Design review of a minibinder against a Sphingomonadaceae monooxygenase family protein

Target sequence: MIQELNIVHVDPKGLTEFENAFAKARELLLHCPGCLGAGLLRSIEVAGKYLVRVDWAELSDHVDRYPASAIAPQVRALLAPHIKAIDPGHFQQVAP

Starting binder sequence: SRSLEGLSPEDQAFERLMLLYRATAGLITPEQFLEFLPRYVSDPALAERVRARVRERIRREEAQ

Backbone model:
Amino acid sequence: MIQELNIVHVDPKGLTEFENAFAKARELLLHCPGCLGAGLLRSIEVAGKYLVRVDWAELSDHVDRYPASAIAPQVRALLAPHIKAIDPGHFQQVAP
Amino acid sequence: SRSLEGLSPEDQAFERLMLLYRATAGLITPEQFLEFLPRYVSDPALAERVRARVRERIRREEAQ
């Protein structure tokens, strides 16, 4: 299992709209082969800063299978209009 | 990243950027990725050299 963890900056004037868009995106993501879960964390310190988490069985499920799927363009259409900056990453747990 | 052994600094940056592009395919558009690209490369001169190569690879992949 790996976790996709993205720091995302969203225009502060559209935070509710972004959070609603993520809820729809999560429903789509849960249908992706290899997707094990997804969540959205809001920064306590910085308005418009979020952590987007998606859990994948394998890295290839996210970077090969997902981009080739019909789901990825739909999720992108929901989320991309809100995103002003992103710091993407994949992580594997190495300690509790 | 594990792809860095034996590669030039530009080839290392290219491979890392292509992984990041694939990792963001469901979050941002190809145009946004290219706009944000300088944020992912600490050396501005290196970012400038690799951008055209990344744009062309993305164009080819999107055309498929």
């Amino acid at each position: 299992m790996i976790q996709e963890l993205n720091i995302v900056h969203v225009d502060p004037k559209g935070l509710t709209e972004f959070e609603n868009a993520f809820a729809k995106a999560r429903e789509l993501l849960l249908h992706c082969p290899g997707c094990l879960g997804a969540g959205l964390l809001r920064s306590i310190e910085v308005a418009g800063k979020y952590l987007v988490r998606v859990d994948w069985a394998e890295l290839s499920d996210h970077v090969d299978r997902y981009p080739a799927s019909a789901i990825a363009p739909q999720v992108r259409a929901l989320l991309a209009p809100h995103i002003k900056a992103i710091d993407p990453g994949h992580f594997q747990q190495v300690a509790p | 990243s594990r792809s860095l052994e034996g590669l030039s600094p530009e080839d290392q940056a290219f491979e890392r950027l292509m992984l990041l592009y694939r990792a963001t395919a469901g979050l941002i558009t190809p145009e946004q990725f290219l706009e944000f690209l300088p944020r992912y490369v600490s050396d501005p001169a290196l970012a400038e050299r690799v951008r055209a190569r990344v744009r062309e690879r993305i164009r080819r992949e999107e055309a498929q």

The target is an antibiotic biosynthesis monooxygenase family protein. Its site has a helical side, including His62, Val63 and Arg76, and a strand side, including Asn6, Ile86 and Pro88. The 64-residue binder meets it with the end of helix 1, the following loop and part of helix 2. All structures and outcomes here are computational predictions about that interface, not measurements. Each mutant is built on and compared with the baseline, the best design so far.

1. Ala25→Asn, in the binder loop, is predicted to strengthen binding. Alanine rests against target Pro67, with a backbone hydrogen bond to Arg76. Asparagine instead hydrogen-bonds to target Glu4 and His62, polar partners that plausibly suit its amide. The binder shifts, giving up loop backbone bonds, while its Ala23 backbone switches from target His62 to Asn6 and its Arg2 gains a salt bridge to target Asp64. This mutant becomes the baseline.

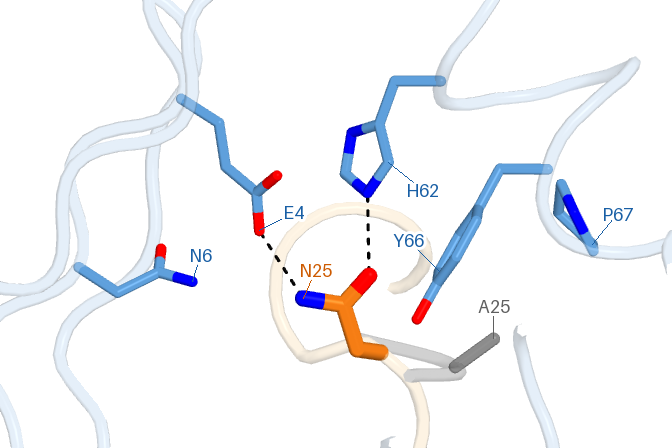
Ala25→Asn, with the old side chain in gray, the new one in orange, and target Glu4, Asn6, His62, Tyr66 and Pro67 in blue. The close-ups each come from a single predicted structure, whose polar contacts are dashed; a bond that most other predictions lack is treated as absent in the text.

2. Leu19→Trp with Arg22→Asp, both in helix 1, gives much lower predicted affinity. Tryptophan keeps leucine's contact with target Leu59, loses Val63 and adds a backbone hydrogen bond to His90. Aspartate touches target Val63, as arginine does. Either the added bulk or the charge reversal could be responsible.

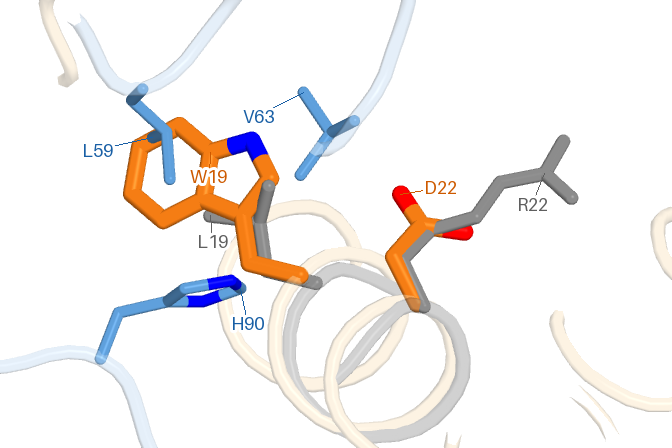
Leu19→Trp and Arg22→Asp beside target Leu59, Val63 and His90.

3. Leu19→Arg alone is predicted to bind worse. Arginine still meets target Leu59 but not Val63, and binder Arg2 loses its salt bridge. A charged group probably suits this nonpolar patch less well than leucine.

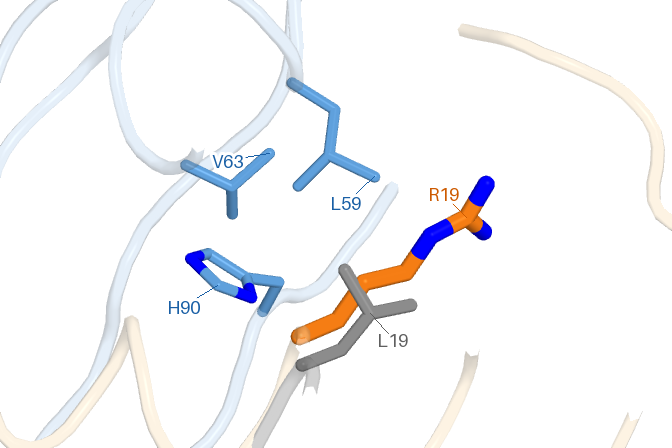
Leu19→Arg with target Leu59, Val63 and His90.

4. Leu19→Arg combined with Asn25→Val comes out far behind in the prediction. The binder docks differently, with its Arg19 against target Pro67 and Ala68 and its Val25 against target Arg76. Valine's side chain cannot hydrogen-bond to target Glu4 and His62, which may explain the larger setback than with Leu19→Arg alone.

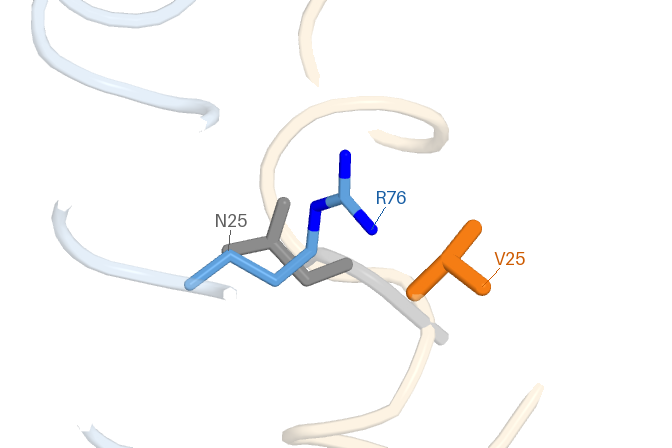
Asn25→Val near target Arg76, with the old binder laid onto the new pose.

5. Leu20→Asp in helix 1 with Arg39→His in helix 2 is far less likely to bind, by the model. In the baseline, leucine grazes target Pro88 and Gly89, and arginine grazes Asp87. The mutant cannot be placed reliably, so it offers no contacts to explain the loss.

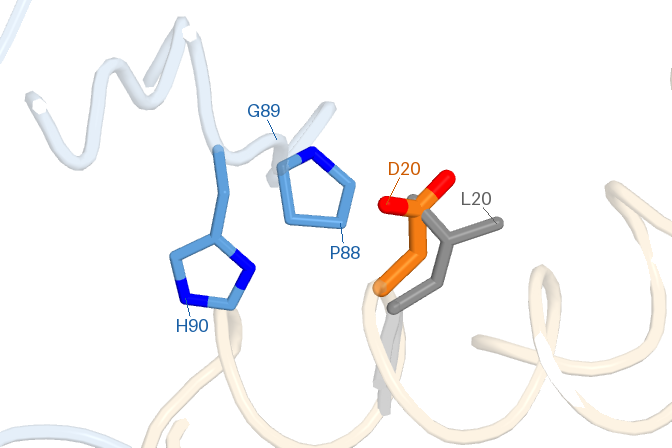
Leu20→Asp with target Pro88, Gly89 and His90.

6. Ala23→Thr, late in helix 1, is predicted to weaken binding greatly. Alanine fits against target Pro88 and Gly89 while its backbone bonds to Asn6. With threonine the model finds no dependable binding arrangement, suggesting too little room for a branched side chain.

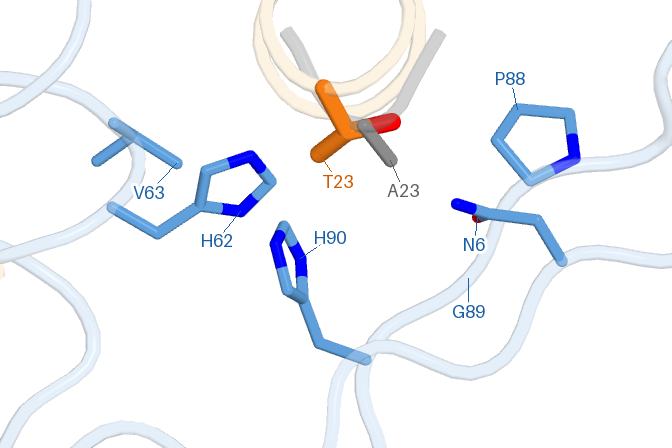
Ala23→Thr among target Asn6, His62, Val63, Pro88, Gly89 and His90.

7. Arg22→His in helix 1 with Leu27→Trp in the loop raises predicted affinity. Histidine preserves the contact with target Val63. Tryptophan, like leucine, lies against target Arg76, Leu79, Ala80 and Ile83, but it reaches Val52 and leaves Ile86, which binder Thr24 now touches. The larger ring may fill this mostly hydrophobic pocket better, although neither change is tested alone. Both enter the baseline.

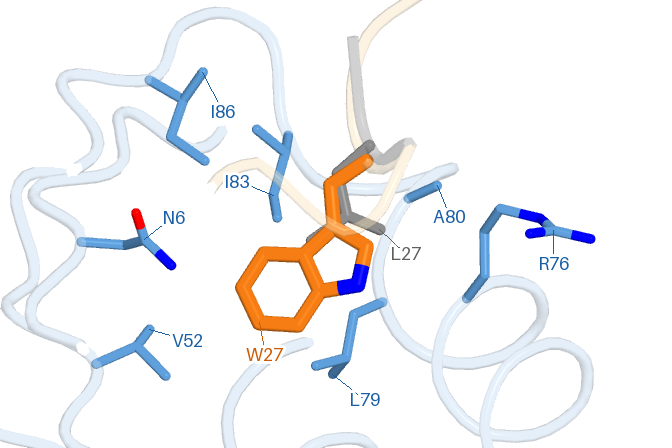
Leu27→Trp with target Asn6, Val52, Arg76, Leu79, Ala80, Ile83 and Ile86.

8. Arg2→Tyr, near the binder's N-terminus, with Leu19→Tyr comes out behind in the prediction. The salt bridge to target Asp64 disappears, and binder Tyr2 finds no lasting partner. Binder Tyr19 replaces leucine's glancing contacts with a hydrogen bond to target His90. That bond and several new backbone bonds apparently fail to offset the losses, which include binder Ala23's hold on target Asn6 and Pro88.

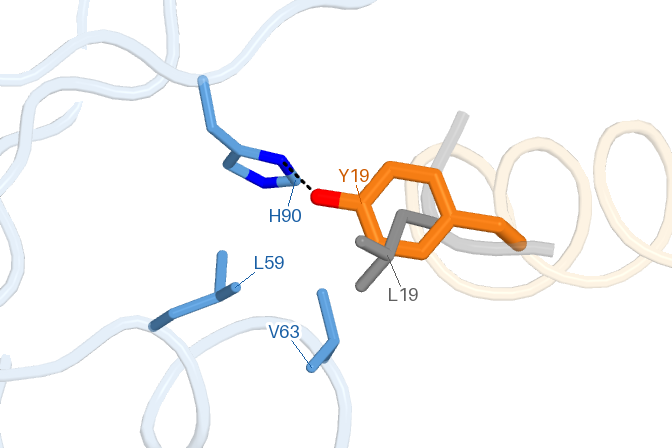
Leu19→Tyr beside target Leu59, Val63 and His90.

9. Arg2→Trp with Ala23→Val is predicted to bind far worse. Tryptophan gives up the salt bridge for no stable contact. Valine still touches target Pro88 and His90 but loses Gly89 and the backbone bond to Asn6. The binder shifts, and its Asn25 parts from target Glu4, consistent with crowding at position 23.

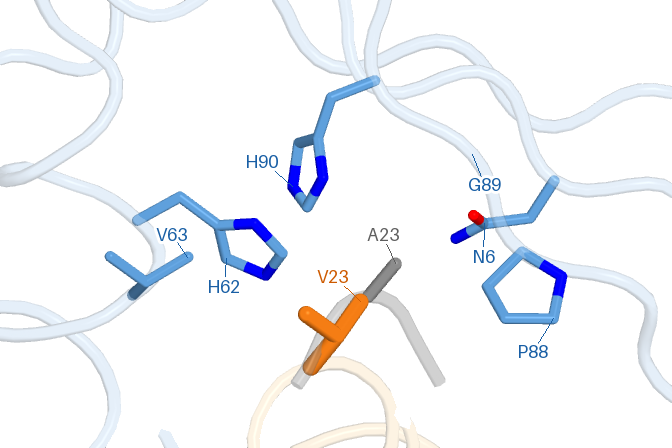
Ala23→Val among target Asn6, His62, Val63, Pro88, Gly89 and His90.

10. With Trp27→Asp in the loop and Tyr40→Val in helix 2, predicted affinity is much lower. No reliable placement emerges. Tyrosine only brushes target Asp87 and Pro88 in the baseline, so the likelier cause is replacing the pocket-filling ring with a small, charged side chain.

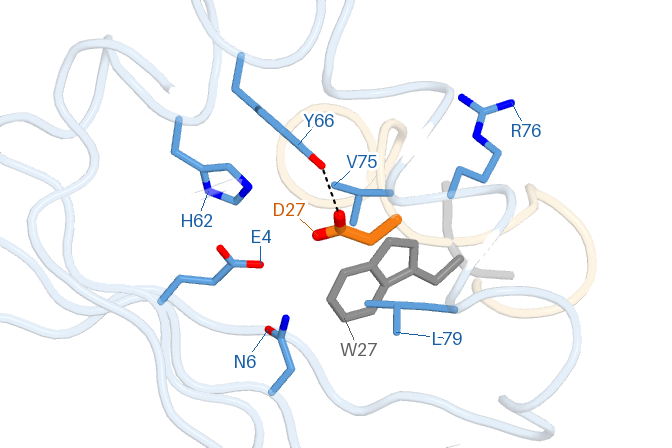
Trp27→Asp with nearby target residues, including Tyr66, Val75, Arg76 and Leu79.

11. Leu20→Lys is predicted to weaken binding. Lysine retains the contact with target Pro88 and adds a salt bridge to Asp87. However, the binder moves, breaking the bonds from its Ala23 to target Asn6 and from its Asn25 to target Glu4. The new charge pair and replacement backbone bonds seem not to repay that cost.

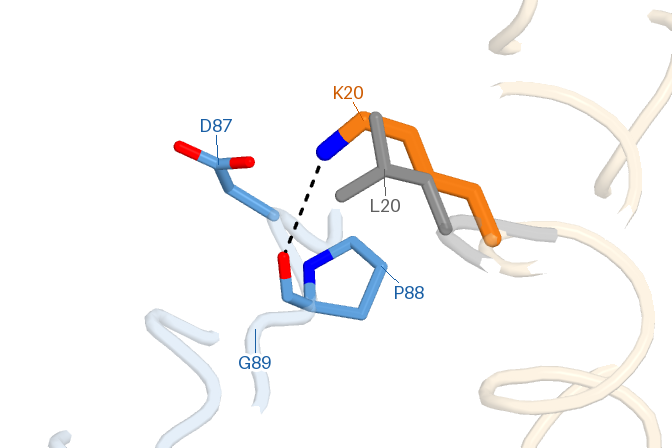
Leu20→Lys beside target Asp87, Pro88 and Gly89.

12. Ala23→Lys with Phe36→Met, in helix 2, falls far behind in the prediction. Lysine, like valine, loses target Asn6 and Gly89, and the shifted binder also loses its bond to target Glu4. Methionine meets target Lys84 and Ala85, whereas phenylalanine skims Ile86. The earlier results at position 23 make lysine the main suspect.

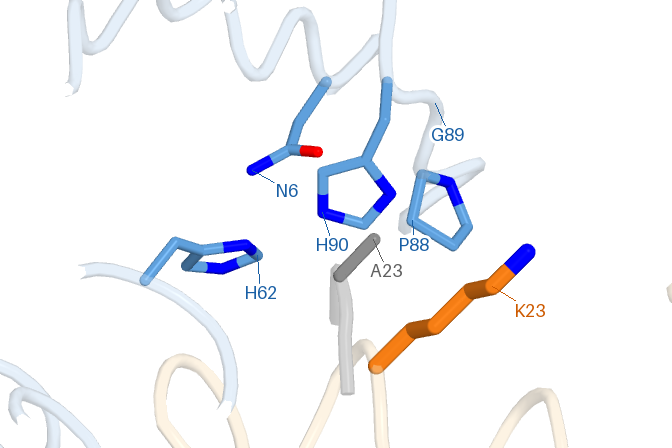
Ala23→Lys with target Asn6, His62, Pro88, Gly89 and His90.

13. Gly26→Ser in the loop with Arg39→Glu makes binding much less likely, by the model. The mutant's placement is uncertain, and the original contacts are too light to explain why: glycine brushes target Arg76 and Ala80, and arginine brushes Asp87. The loop may need glycine's backbone freedom, or glutamate may repel target Asp87.

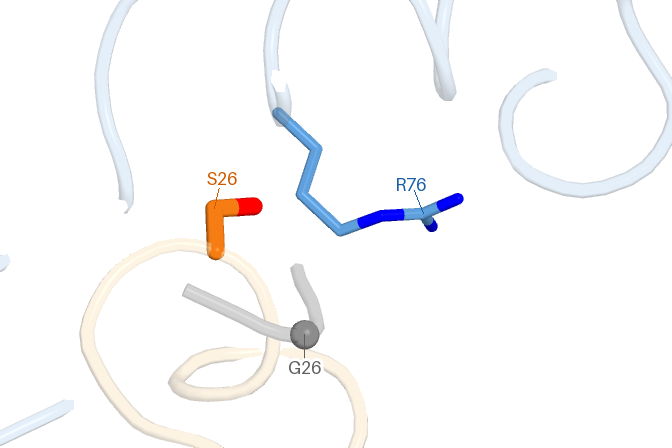
Gly26→Ser near target Arg76, with the mutant laid onto the earlier design's pose.

14. Ala23→Val with Tyr40→Leu sharply lowers predicted affinity. Valine's backbone bonds to target His62 instead of Asn6, and its contacts no longer include Pro88 or Gly89. Leucine settles against target Ile86, which binder Thr24 releases as the pose shifts. Extra bulk at position 23 is again a plausible cause.

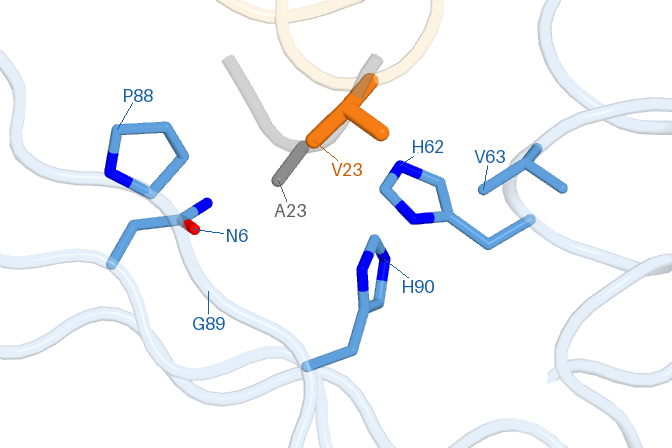
Ala23→Val with target Asn6, His62, Val63, Pro88, Gly89 and His90.

15. Thr24→Tyr, at the end of helix 1, is predicted to bind much worse. Threonine nestles against target Ile86 and Pro88, whereas the mutant has no trustworthy docked structure. The aromatic ring is probably too large for this spot.

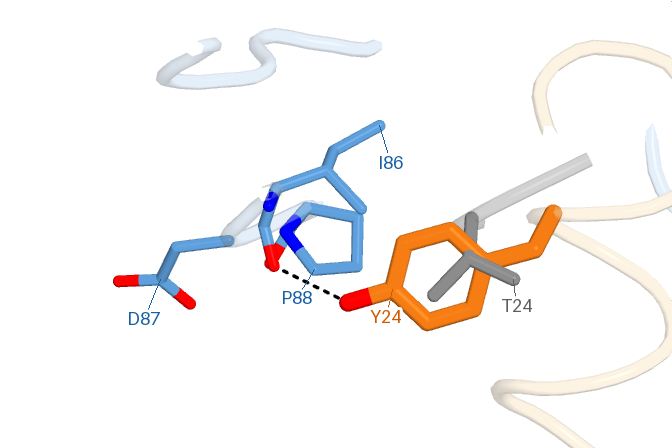
Thr24→Tyr beside target Ile86, Asp87 and Pro88.

16. Arg2→Lys with Leu20→Phe is predicted to weaken binding substantially. Lysine keeps the positive charge but not the salt bridge to target Asp64. Phenylalanine still meets target Pro88, yet the binder shifts and loses its bonds to target Asn6 and Glu4. The resemblance to Leu20→Lys suggests that leucine helps seat the helix.

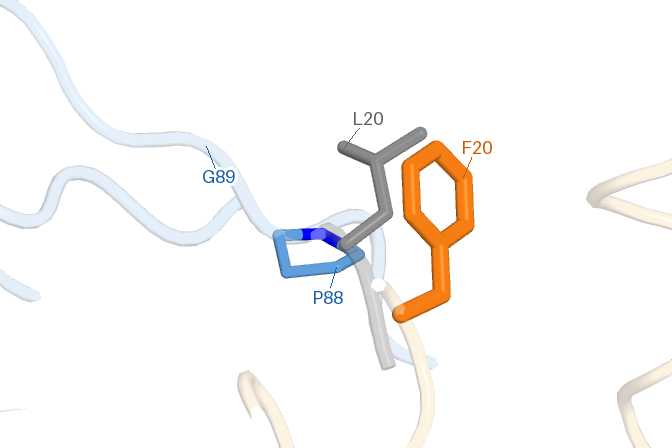
Leu20→Phe beside target Pro88 and Gly89.

17. Thr24→Ser with Phe36→Met comes out ahead in the prediction. Serine keeps threonine's contacts with target Ile86 and Pro88, and methionine now lies against both, where phenylalanine only skims Ile86. Binder Gln32 gains a hydrogen bond to the target Lys84 backbone, while binder Arg2 loses its salt bridge. A smaller side chain and a more flexible one may together allow a closer fit, but their effects are not separated. Both are kept.

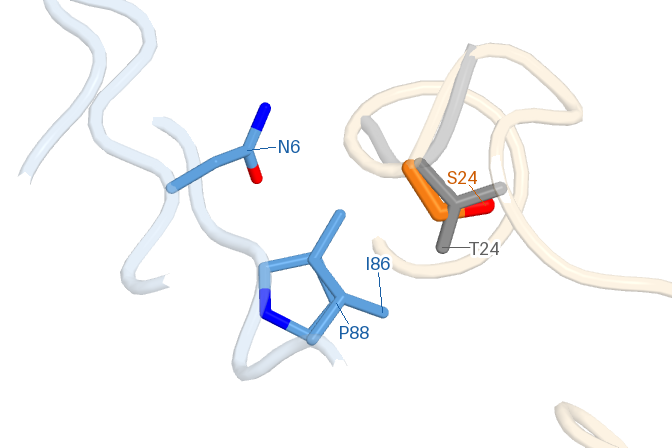
Thr24→Ser with target Asn6, Ile86 and Pro88.

Mutant 17 is the best design overall, with much higher predicted affinity than the start. It carries Arg22→His, Thr24→Ser, Ala25→Asn, Leu27→Trp and Phe36→Met.

Final binder sequence: SRSLEGLSPEDQAFERLMLLYHASNGWITPEQFLEMLPRYVSDPALAERVRARVRERIRREEAQ

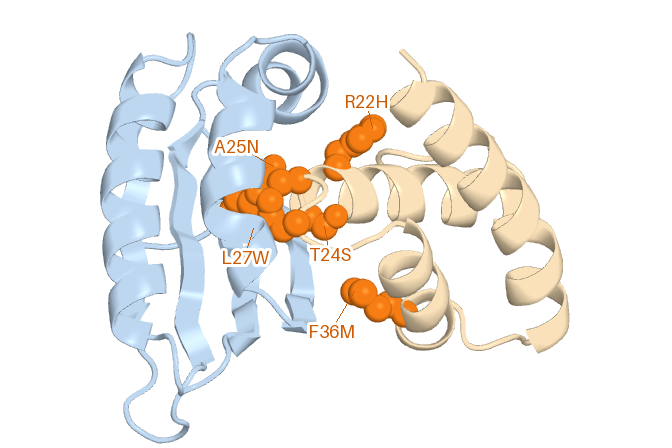
The final complex, with the target in pale blue, the binder in pale orange and side chains that differ from the start as orange spheres.

The predictions favor a binder loop with a polar side chain at position 25, where asparagine bonds to target Glu4 and His62, and a large hydrophobic one at 27, where tryptophan reaches target Val52, Leu79 and Ile83. Helix 1 does best ending in small residues, with alanine at 23 against target Pro88 through His90 and serine or threonine at 24. Nonpolar side chains, binder Leu20, Ile28 and Met36, cover target Ile86 and Pro88, while binder His22 meets target Val63.

The predictions disfavor bulk at binder positions 23 and 24 and the tested replacements of Leu19 and Leu20. On the weaker evidence of paired changes, they also disfavor an acid at 27 and replacing Gly26 or Arg39. Salt bridges appear secondary, and a new contact that costs the hydrogen bonds to target Glu4 and Asn6 looks like a poor trade.